# A minibinder along the edge of a peptidylprolyl isomerase

The surface covered by this minibinder centred on a strand at the C-terminal end of its target, a peptidylprolyl isomerase from a Bacilli bacterium. That strand offered exposed backbone and hydrophobic side chains, bordered by charged and polar residues. All structures and outcomes here came from computational prediction, and none was confirmed by experiment.

Target sequence: MKKIYFFTLIMLILTACNSTTISLVELDELPENVEEKMDQNATLQKINSGEKVSYIVYKSRSDVEGTFEKEGTKLIVKLNESGEGDEEKAHFFRLTKSKDADVEYMEVQINGEPVPFDVIVISGE

Starting binder sequence: NITVRKQGKGYVIRVPDEAYGNKVIIFIPKPEKIDEVEKQVLEEKDLFSEEQLEEILKALEEIKNQ

Here is the predicted structure of the unmutated complex.
Amino acid sequence: MKKIYFFTLIMLILTACNSTTISLVELDELPENVEEKMDQNATLQKINSGEKVSYIVYKSRSDVEGTFEKEGTKLIVKLNESGEGDEEKAHFFRLTKSKDADVEYMEVQINGEPVPFDVIVISGE
Amino acid sequence: NITVRKQGKGYVIRVPDEAYGNKVIIFIPKPEKIDEVEKQVLEEKDLFSEEQLEEILKALEEIKNQ
């Protein structure tokens, strides 16, 4: 009766919340243990931290906004630059994927163009 | 071709690119994490030649058996 609406609403909410199987979050700084593994000379690098978490470091003179899109089992991380300064800055992102995310491939696009990582760091923690 | 260095309680394996590939750096913070690292290496196996992959897996096994 009235409790059926509540279950239906919960199912809708859970479905929307379950879209968090993948998250991309911009950070002001890397965790210390991740920063220690970072290559200081790479422009675009991925640092894996266990099975579910990766960090993306991108150096740019621009402001950088990160989003993502999934096409089948392909995860596309989209970095979009805006503005332009004289100072190159490192931009940090934390990517988290649960087992249920069904991601087999990952691609980074910068302003809509695929760009390969310069360095990939694999770490057991 | 690959290099293996002890670092603190762990190890660092450096896999150079051949000319146009990605440089890969593998950190093993302690020997107990080797199975997790091996799994990640196998998930990223397309980054390596068959020879490089064999060398990496051999190095992991040697570290594990210390």

The binder's third strand paired with the target through backbone hydrogen bonds, from binder K23, I25 and F27 to target D118, I120, I122 and G124. The binder's first helix lay alongside, reaching target I120 and I122 as well as K46, N48, G50 and E51. Each design below mutated the binder of the best design so far and was compared with it.

## The paired strands

The first design carried K23Y. Binder K23 formed a salt bridge with target D39, and its backbone hydrogen-bonded to target D118 and I120. Predicted binding was weaker, and the mutation was dropped. Tyrosine kept the backbone bond to target I120 but lost both the salt bridge and the bond to D118, while binder V24 gained contact with target I120. An uncharged ring probably could not replace a flexible, positive side chain beside an aspartate.

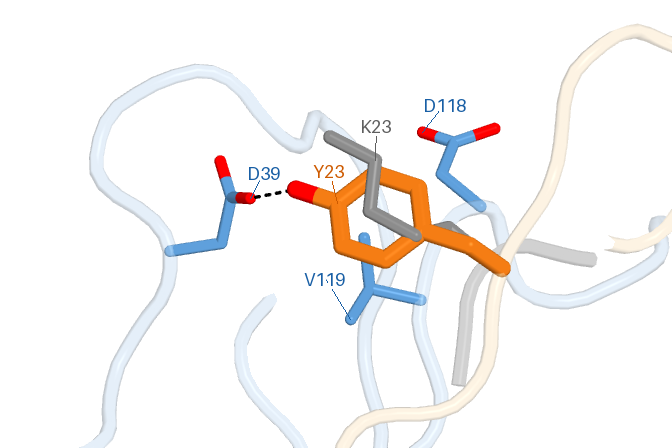
K23Y near target D39, D118 and V119, with the old side chain in gray, the new one in orange and target residues in blue. The close-ups each come from a single predicted structure, whose polar contacts are dashed; the description keeps to bonds found in a majority of the models.

Further along the strand, I26Q replaced an isoleucine that rested against target I122. This was predicted to be strongly deleterious and was discarded. The binder could no longer be placed reliably, so its new contacts were unknown. A polar amide is plausibly a poor substitute for a branched hydrocarbon that favors strands and fits against another isoleucine.

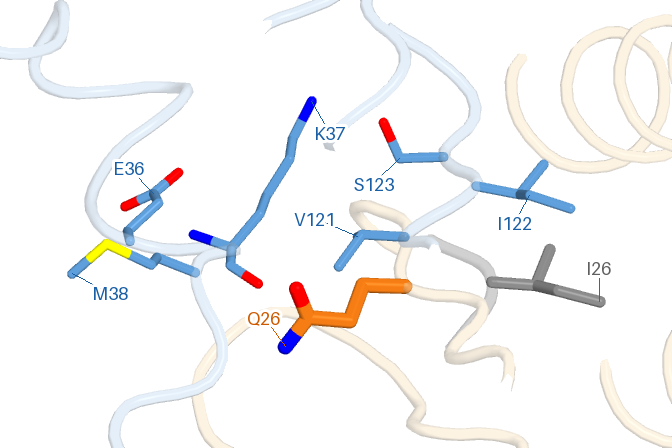
I26Q with target V121, I122 and S123 among the surrounding residues.

I26P was then combined with V37F, changing the same neighbor of target I122 and a helix valine that only grazed target S123 and G124. The pair was predicted to destabilize the complex severely and was not kept. Again no trustworthy arrangement emerged. Proline lacks a backbone NH and tends to disrupt strands, and phenylalanine needs much more room than valine, so either could have been responsible.

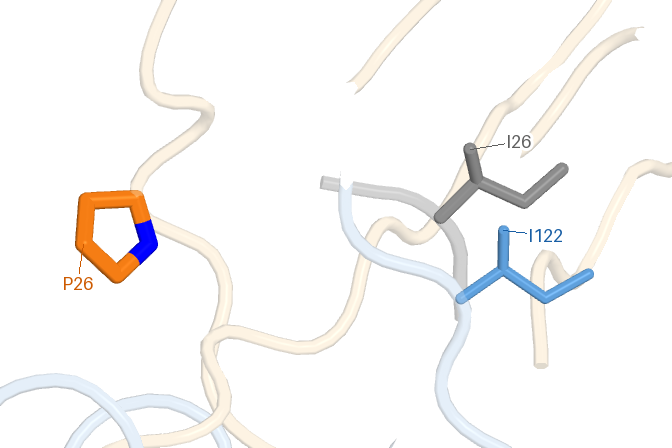
I26P beside target I122, with the variant overlaid on the earlier design's pose.

## The loop before the strand and the facing helix

The next design paired N22D with E44L. Binder N22, in a loop, hydrogen-bonded to the backbone of target F117 and touched I120. On the helix, E44 made a salt bridge with target K46, hydrogen-bonded to N48 and touched I122. Predicted binding was essentially unchanged, and neither mutation was adopted.

D22 only brushed target D118 and V119, while L44 traded its polar interactions for contact with target I120 and I122. Binder Q40 picked up a hydrogen bond to target N48, and binder L47 lost touch with target I120. Gains and losses may have cancelled, although the separate effects were unknown.

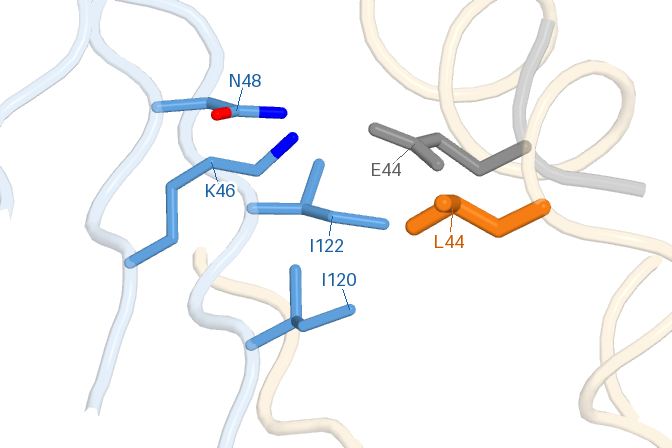
E44L among target K46, N48, I120 and I122.

N22Q came with K45R. The first lengthened the loop residue that bonded to target F117 and touched I120; the second changed a helix lysine with no persistent target contact. This design was predicted to bind more tightly and became the best design so far. Q22 kept the bond to the F117 backbone, and R45 made no lasting contact either. Its I120 contact was absent here, though Q22 showed it in later models. The contacts did not explain the gain, and neither mutation could be credited alone.

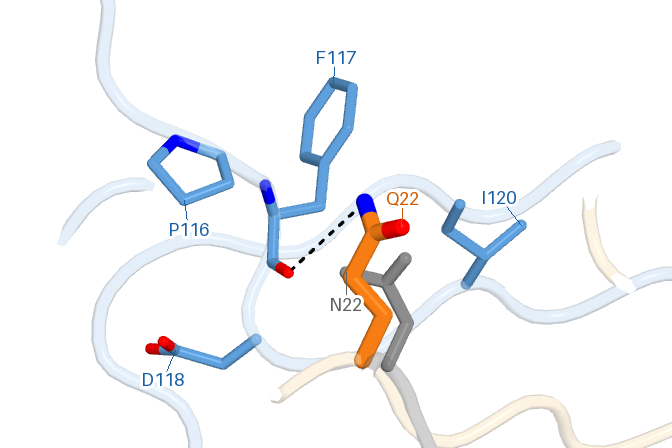
N22Q near target P116, F117, D118 and I120.

One position earlier, G21K added a long, charged side chain where glycine had only skimmed target D118. The mutation was predicted to be neutral and was left behind. The lysine found no stable partner, despite the nearby aspartate, and binder V24 gained contact with target I120. The new side chain probably remained in solvent, where its charge would contribute little.

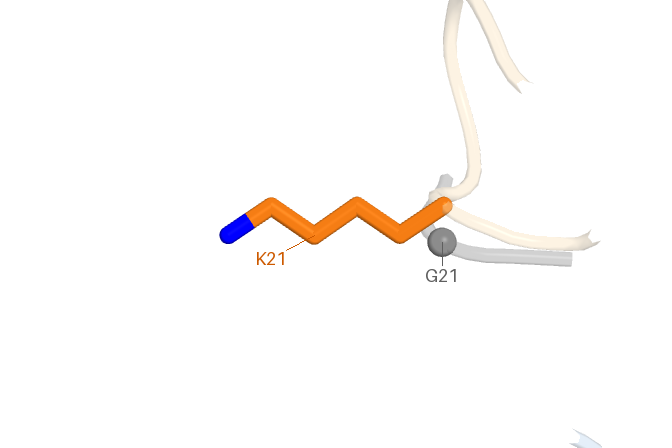
G21K, with no target residue close enough to be drawn.

## Around the target's C-terminus

Q40K altered a helix glutamine that hydrogen-bonded to the backbone of target G50 and S123 and lay against I122. Predicted binding was greatly reduced, so Q40 stayed. The model gave no dependable placement for this binder. One possible reason was the cost of putting a charge into a partly enclosed site beside a hydrophobic residue, even with target E51 nearby.

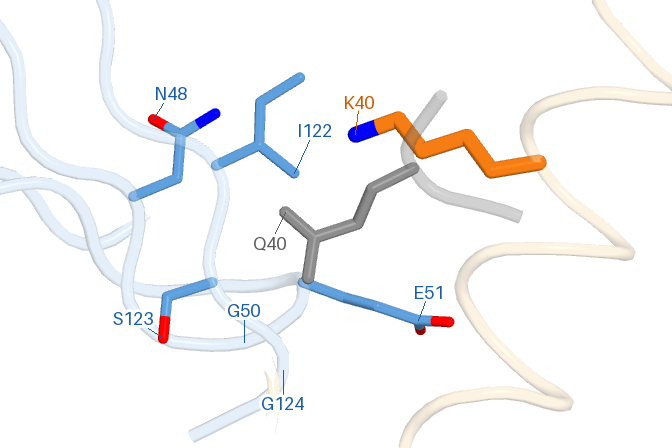
Q40K overlaid on the earlier design's pose, among target N48, G50, E51, I122, S123 and G124.

At the end of the strand, F27D replaced a ring that contacted target K37, V121 and S123; the backbone at this position bonded to target I122 and G124. The mutation was predicted to be beneficial and joined the best design so far. D27 preserved the backbone bonds and the S123 contact, adding a salt bridge with target K37 and a hydrogen bond to S123. Binder I25 now touched target V121. A small carboxylate apparently suited the neighboring lysine and serine better than an aromatic ring did.

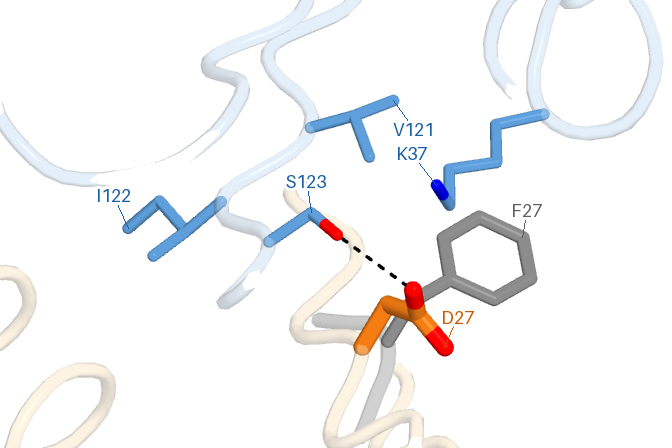
F27D beside target K37, V121, I122 and S123.

The following design combined Q22N with K33D. Binder Q22 bonded to the backbone of target F117 and touched I120, while K33, on the helix, lay against target G124. The design was predicted to bind more weakly and was set aside. N22 retained only the F117 bond, and D33 still touched G124 but brought a negative charge near target E125. Binder P29 and K39 lost close contact with target G124 and E51, respectively, although binder Q40 gained a hydrogen bond to target N48. Repulsion, the shorter residue at 22, or both could have contributed.

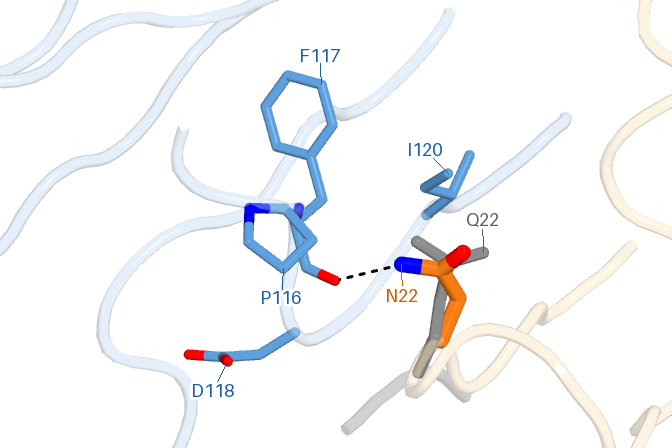
Q22N near target P116, F117, D118 and I120.

## Strand and helix beside target I122

I26H and E36S were introduced together. Binder I26 sat against target I122, and binder E36 touched target E51 and hydrogen-bonded to its backbone, despite their matching charges. Predicted binding was far weaker, and both were discarded. The complex was too uncertain for contacts to be read. Histidine's flat, polar ring may have fitted poorly where isoleucine had been, but the loss of E36 could also have mattered.

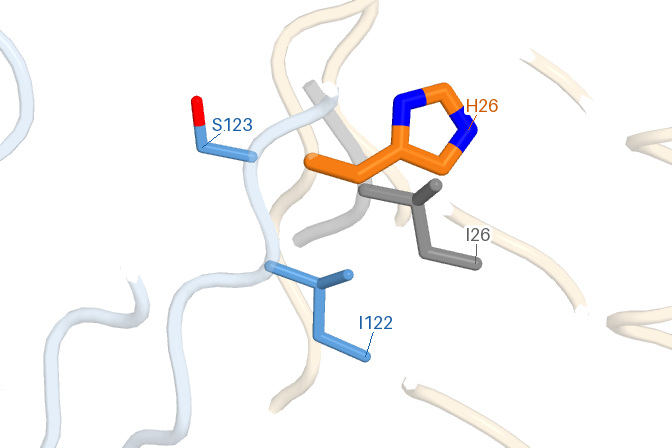
I26H next to target I122 and S123.

I26M, made alone, exchanged the isoleucine against target I122 for an unbranched hydrophobic residue. It was predicted to destabilize the complex greatly and was not retained. M26 still touched I122, and binder I25 and E36 gained contacts with target V119 and G124. However, binder Q22 lost its contact with target I120, and D27 lost its hydrogen bond to target S123. Hydrophobicity alone evidently did not suffice; isoleucine's shape may have held the strand in position.

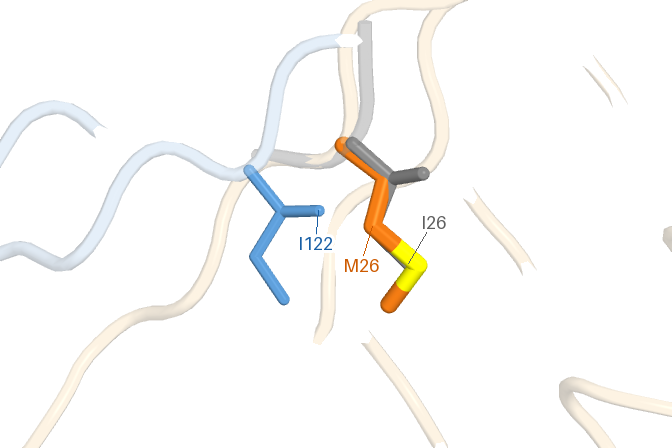
I26M beside target I122.

Next, I26A shortened that side chain at target I122, and V37I enlarged the valine at the fringe of target S123 and G124. The combination was predicted to be highly deleterious and was dropped. No credible binding arrangement was found. Alanine could have left a gap beside I122, consistent with a need for isoleucine's shape, though V37I was never tested separately.

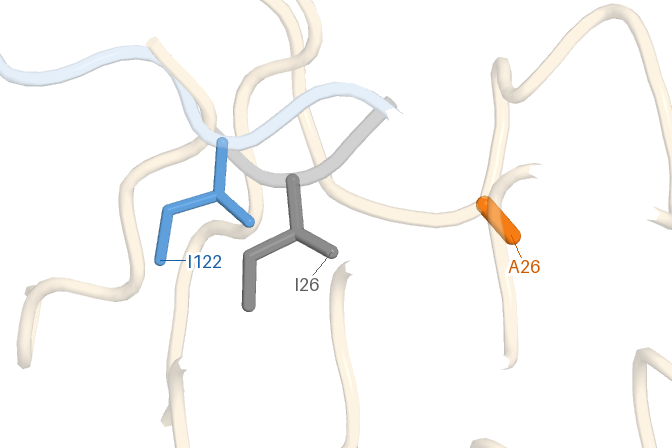
I26A beside target I122, superimposed on the earlier design's pose.

V37G removed the side chain of that same valine, which had only faint contact with target S123 and G124. Predicted binding fell sharply, and V37 stayed. Glycine remained marginally in reach of target G124. Binder I25 and E36 gained contacts with target V119 and G124, but Q22 lost its bond to target F117, and D27 lost both its hydrogen bond and its close contact with target S123. Because glycine destabilizes helices and leaves empty space, the valine may have supported the binder's own structure.

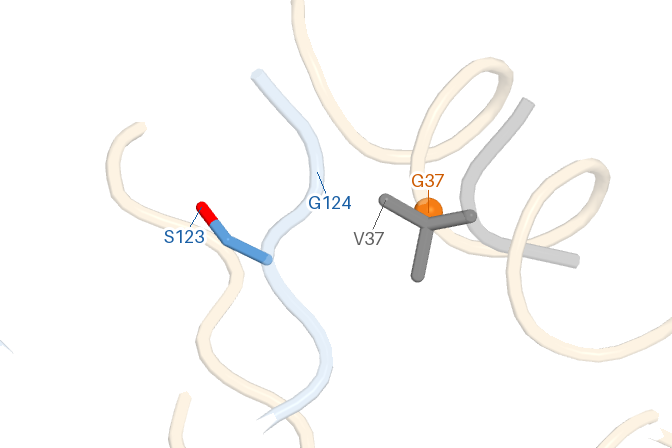
V37G near target S123 and G124.

## The helix and the adjoining loop

F48M changed a loop phenylalanine just beyond the helix that scarcely reached target I122. It was predicted to stabilize the complex and was carried into the best design so far. Methionine had equally little contact with I122, but other residues engaged. Binder V41 now touched target I122, and binder D46 lay against target Y105 and hydrogen-bonded to the backbone of target M106. The more flexible side chain may have let the helix settle closer.

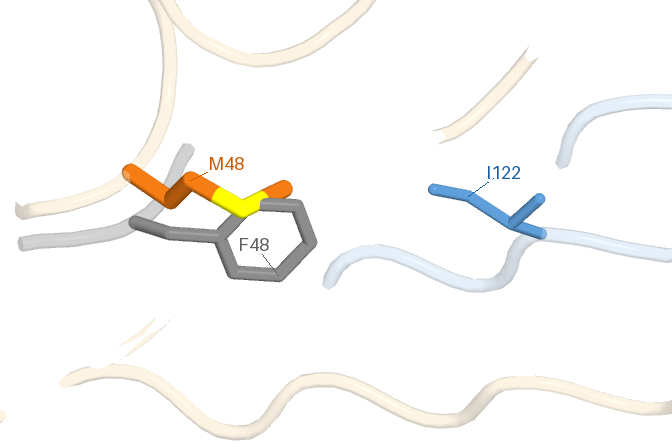
F48M near target I122, with the old binder overlaid on the new pose.

Q40M and E44D then changed the helix face. Binder Q40 touched target G50 and I122 and bonded to the S123 backbone; E44 had its salt bridge with target K46, hydrogen bond to N48 and contact with I122. Predicted binding was improved, making this the best design so far.

M40 gave up the hydrogen bond but lay across target N48, G50, E51 and I122. D44 kept both polar interactions while withdrawing from I122. Methionine may have filled its site well without introducing a charge as lysine had, but the benefit could not be assigned to either mutation.

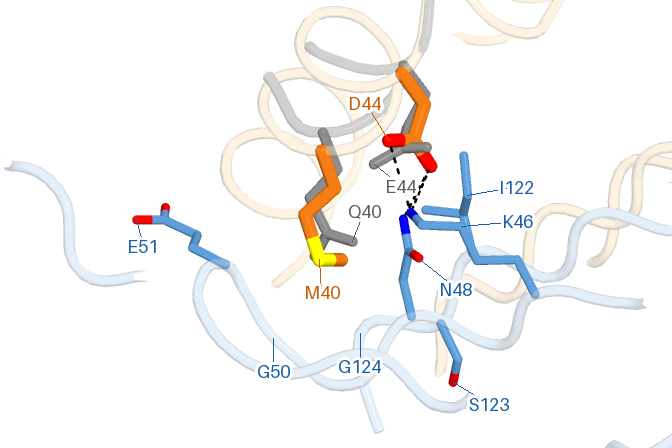
Q40M and E44D among target K46, N48, G50, E51, I122, S123 and G124.

D44L replaced the aspartate that paired with target K46 and hydrogen-bonded to N48. The design was predicted to bind much more weakly and was discarded. Leucine contacted target K46, M106, I120 and I122 but lost both polar interactions. Binder E43 gained a salt bridge with target K97 and R45 touched target Y105, while binder I25 lost target V121 and K39 lost target E51.

Leucine here had earlier been part of a design predicted to be neutral, so its effect seemed to depend on context. In that design binder Q40 took over the hydrogen bond to target N48, which M40 could not do in the same way.

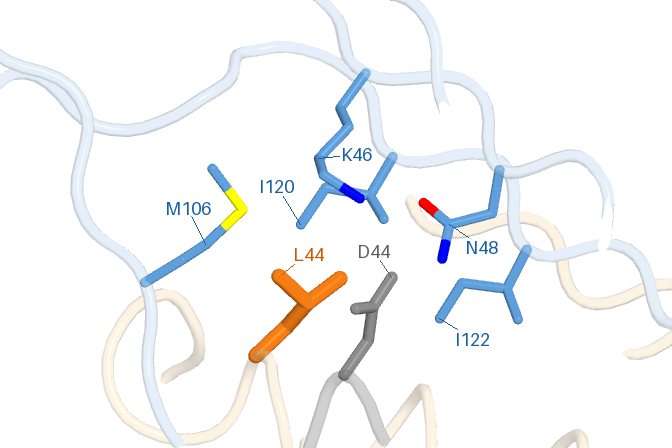
D44L among target K46, N48, M106, I120 and I122.

K39E reversed the charge of a helix lysine that touched target E51 and formed a salt bridge with it. Predicted binding was about the same, and the lysine was retained. E39 lost the bridge and sat near the similarly charged E51. This pair was probably exposed enough for water to screen both attraction and repulsion.

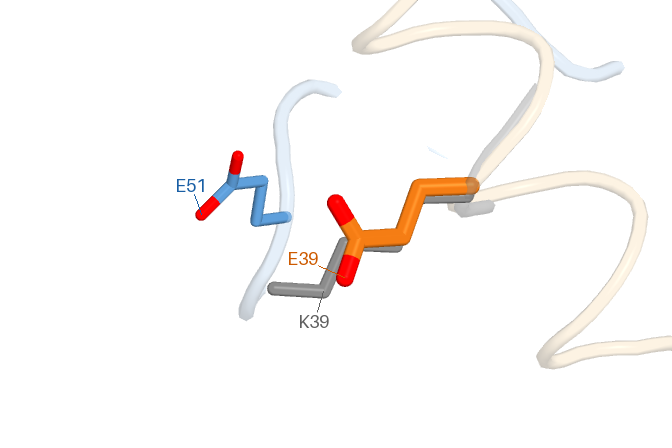
K39E opposite target E51.

## Along the strand and its flank

D27H was paired with L47V. Binder D27 made backbone bonds to target I122 and G124 and both touched and hydrogen-bonded to S123; its salt bridge with target K37 was not seen in this model. Binder L47 contacted target K46, M106, F117 and I120. Predicted binding was reduced, and neither mutation was kept.

H27 preserved the backbone bonds and touched target K37 and S123, but lost the S123 hydrogen bond. The shorter V47 reached only target F117 and I120, and binder I25 and I26 lost their side-chain contacts with target V121 and I122. Either mutation could have loosened the interface.

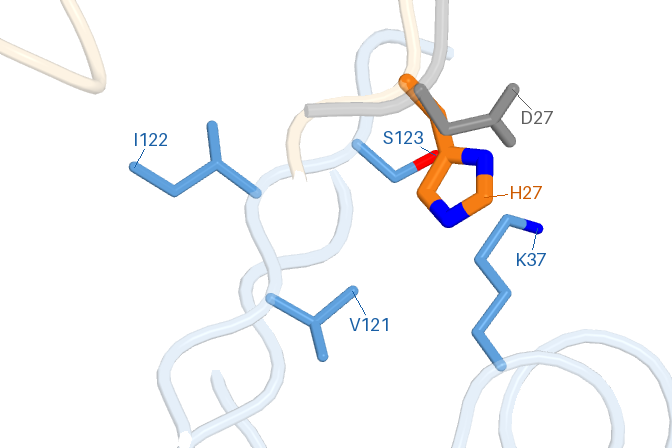
D27H beside target K37, V121, I122 and S123.

I25L and I26Y changed adjacent strand residues. Binder I25 made backbone bonds to target I120 and I122 and touched V121, while I26 rested on target I122. The pair was predicted to be severely deleterious and was dropped. The binder's position could not be established with confidence. Both mutations removed strand-favoring β-branching, and tyrosine added bulk, but their contributions could not be separated.

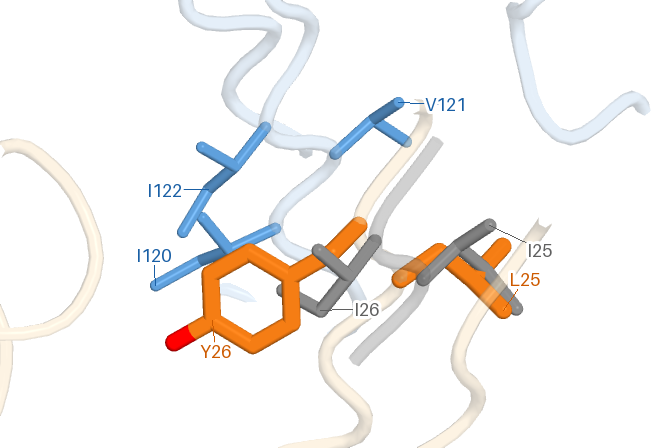
I25L and I26Y along target I120, V121 and I122.

## The whole interface

The best design overall was the one that introduced Q40M and E44D, on top of N22Q, K45R, F27D and F48M. Its interface was modelled with confidence, and it was predicted to bind far more tightly than the starting design.

Final binder sequence: NITVRKQGKGYVIRVPDEAYGQKVIIDIPKPEKIDEVEKMVLEDRDLMSEEQLEEILKALEEIKNQ

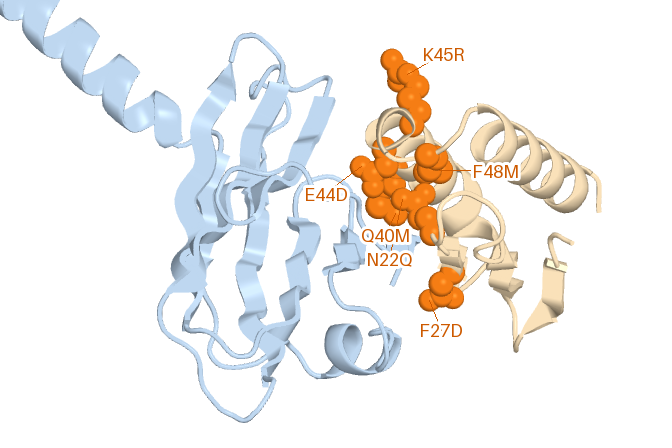
The final complex, with the target in pale blue, the binder in pale orange and side chains that differ from the start as orange spheres.

## What this target wants from a binder

The predictions favored a binder strand paired through positions 23, 25 and 27 with the target backbone from D118 to G124. They favored lysine at 23 for target D39, isoleucine at 26 against target I122, and a small acidic residue at 27 near target S123 and K37. Every design that replaced I26 had much weaker predicted binding, even with methionine. Isoleucine at 25 and an amide at 22, bonding to target F117, were also present throughout the best designs, though neither was tested alone.

On the helix, the favored combination placed methionine at 40 and leucine at 47 over the target's hydrophobic patch, with aspartate at 44 facing target K46 and N48. Valine at 37 and methionine at 48 seemed to help indirectly, whereas adding a charge at 21 or reversing it at 39 made little predicted difference. The predictions argued against tyrosine at 23, glycine at 37, lysine at 40 and, with methionine at 40, leucine at 44. More tentatively, they also disfavored a negative charge at 33 beside target E125 and a shorter side chain at 47.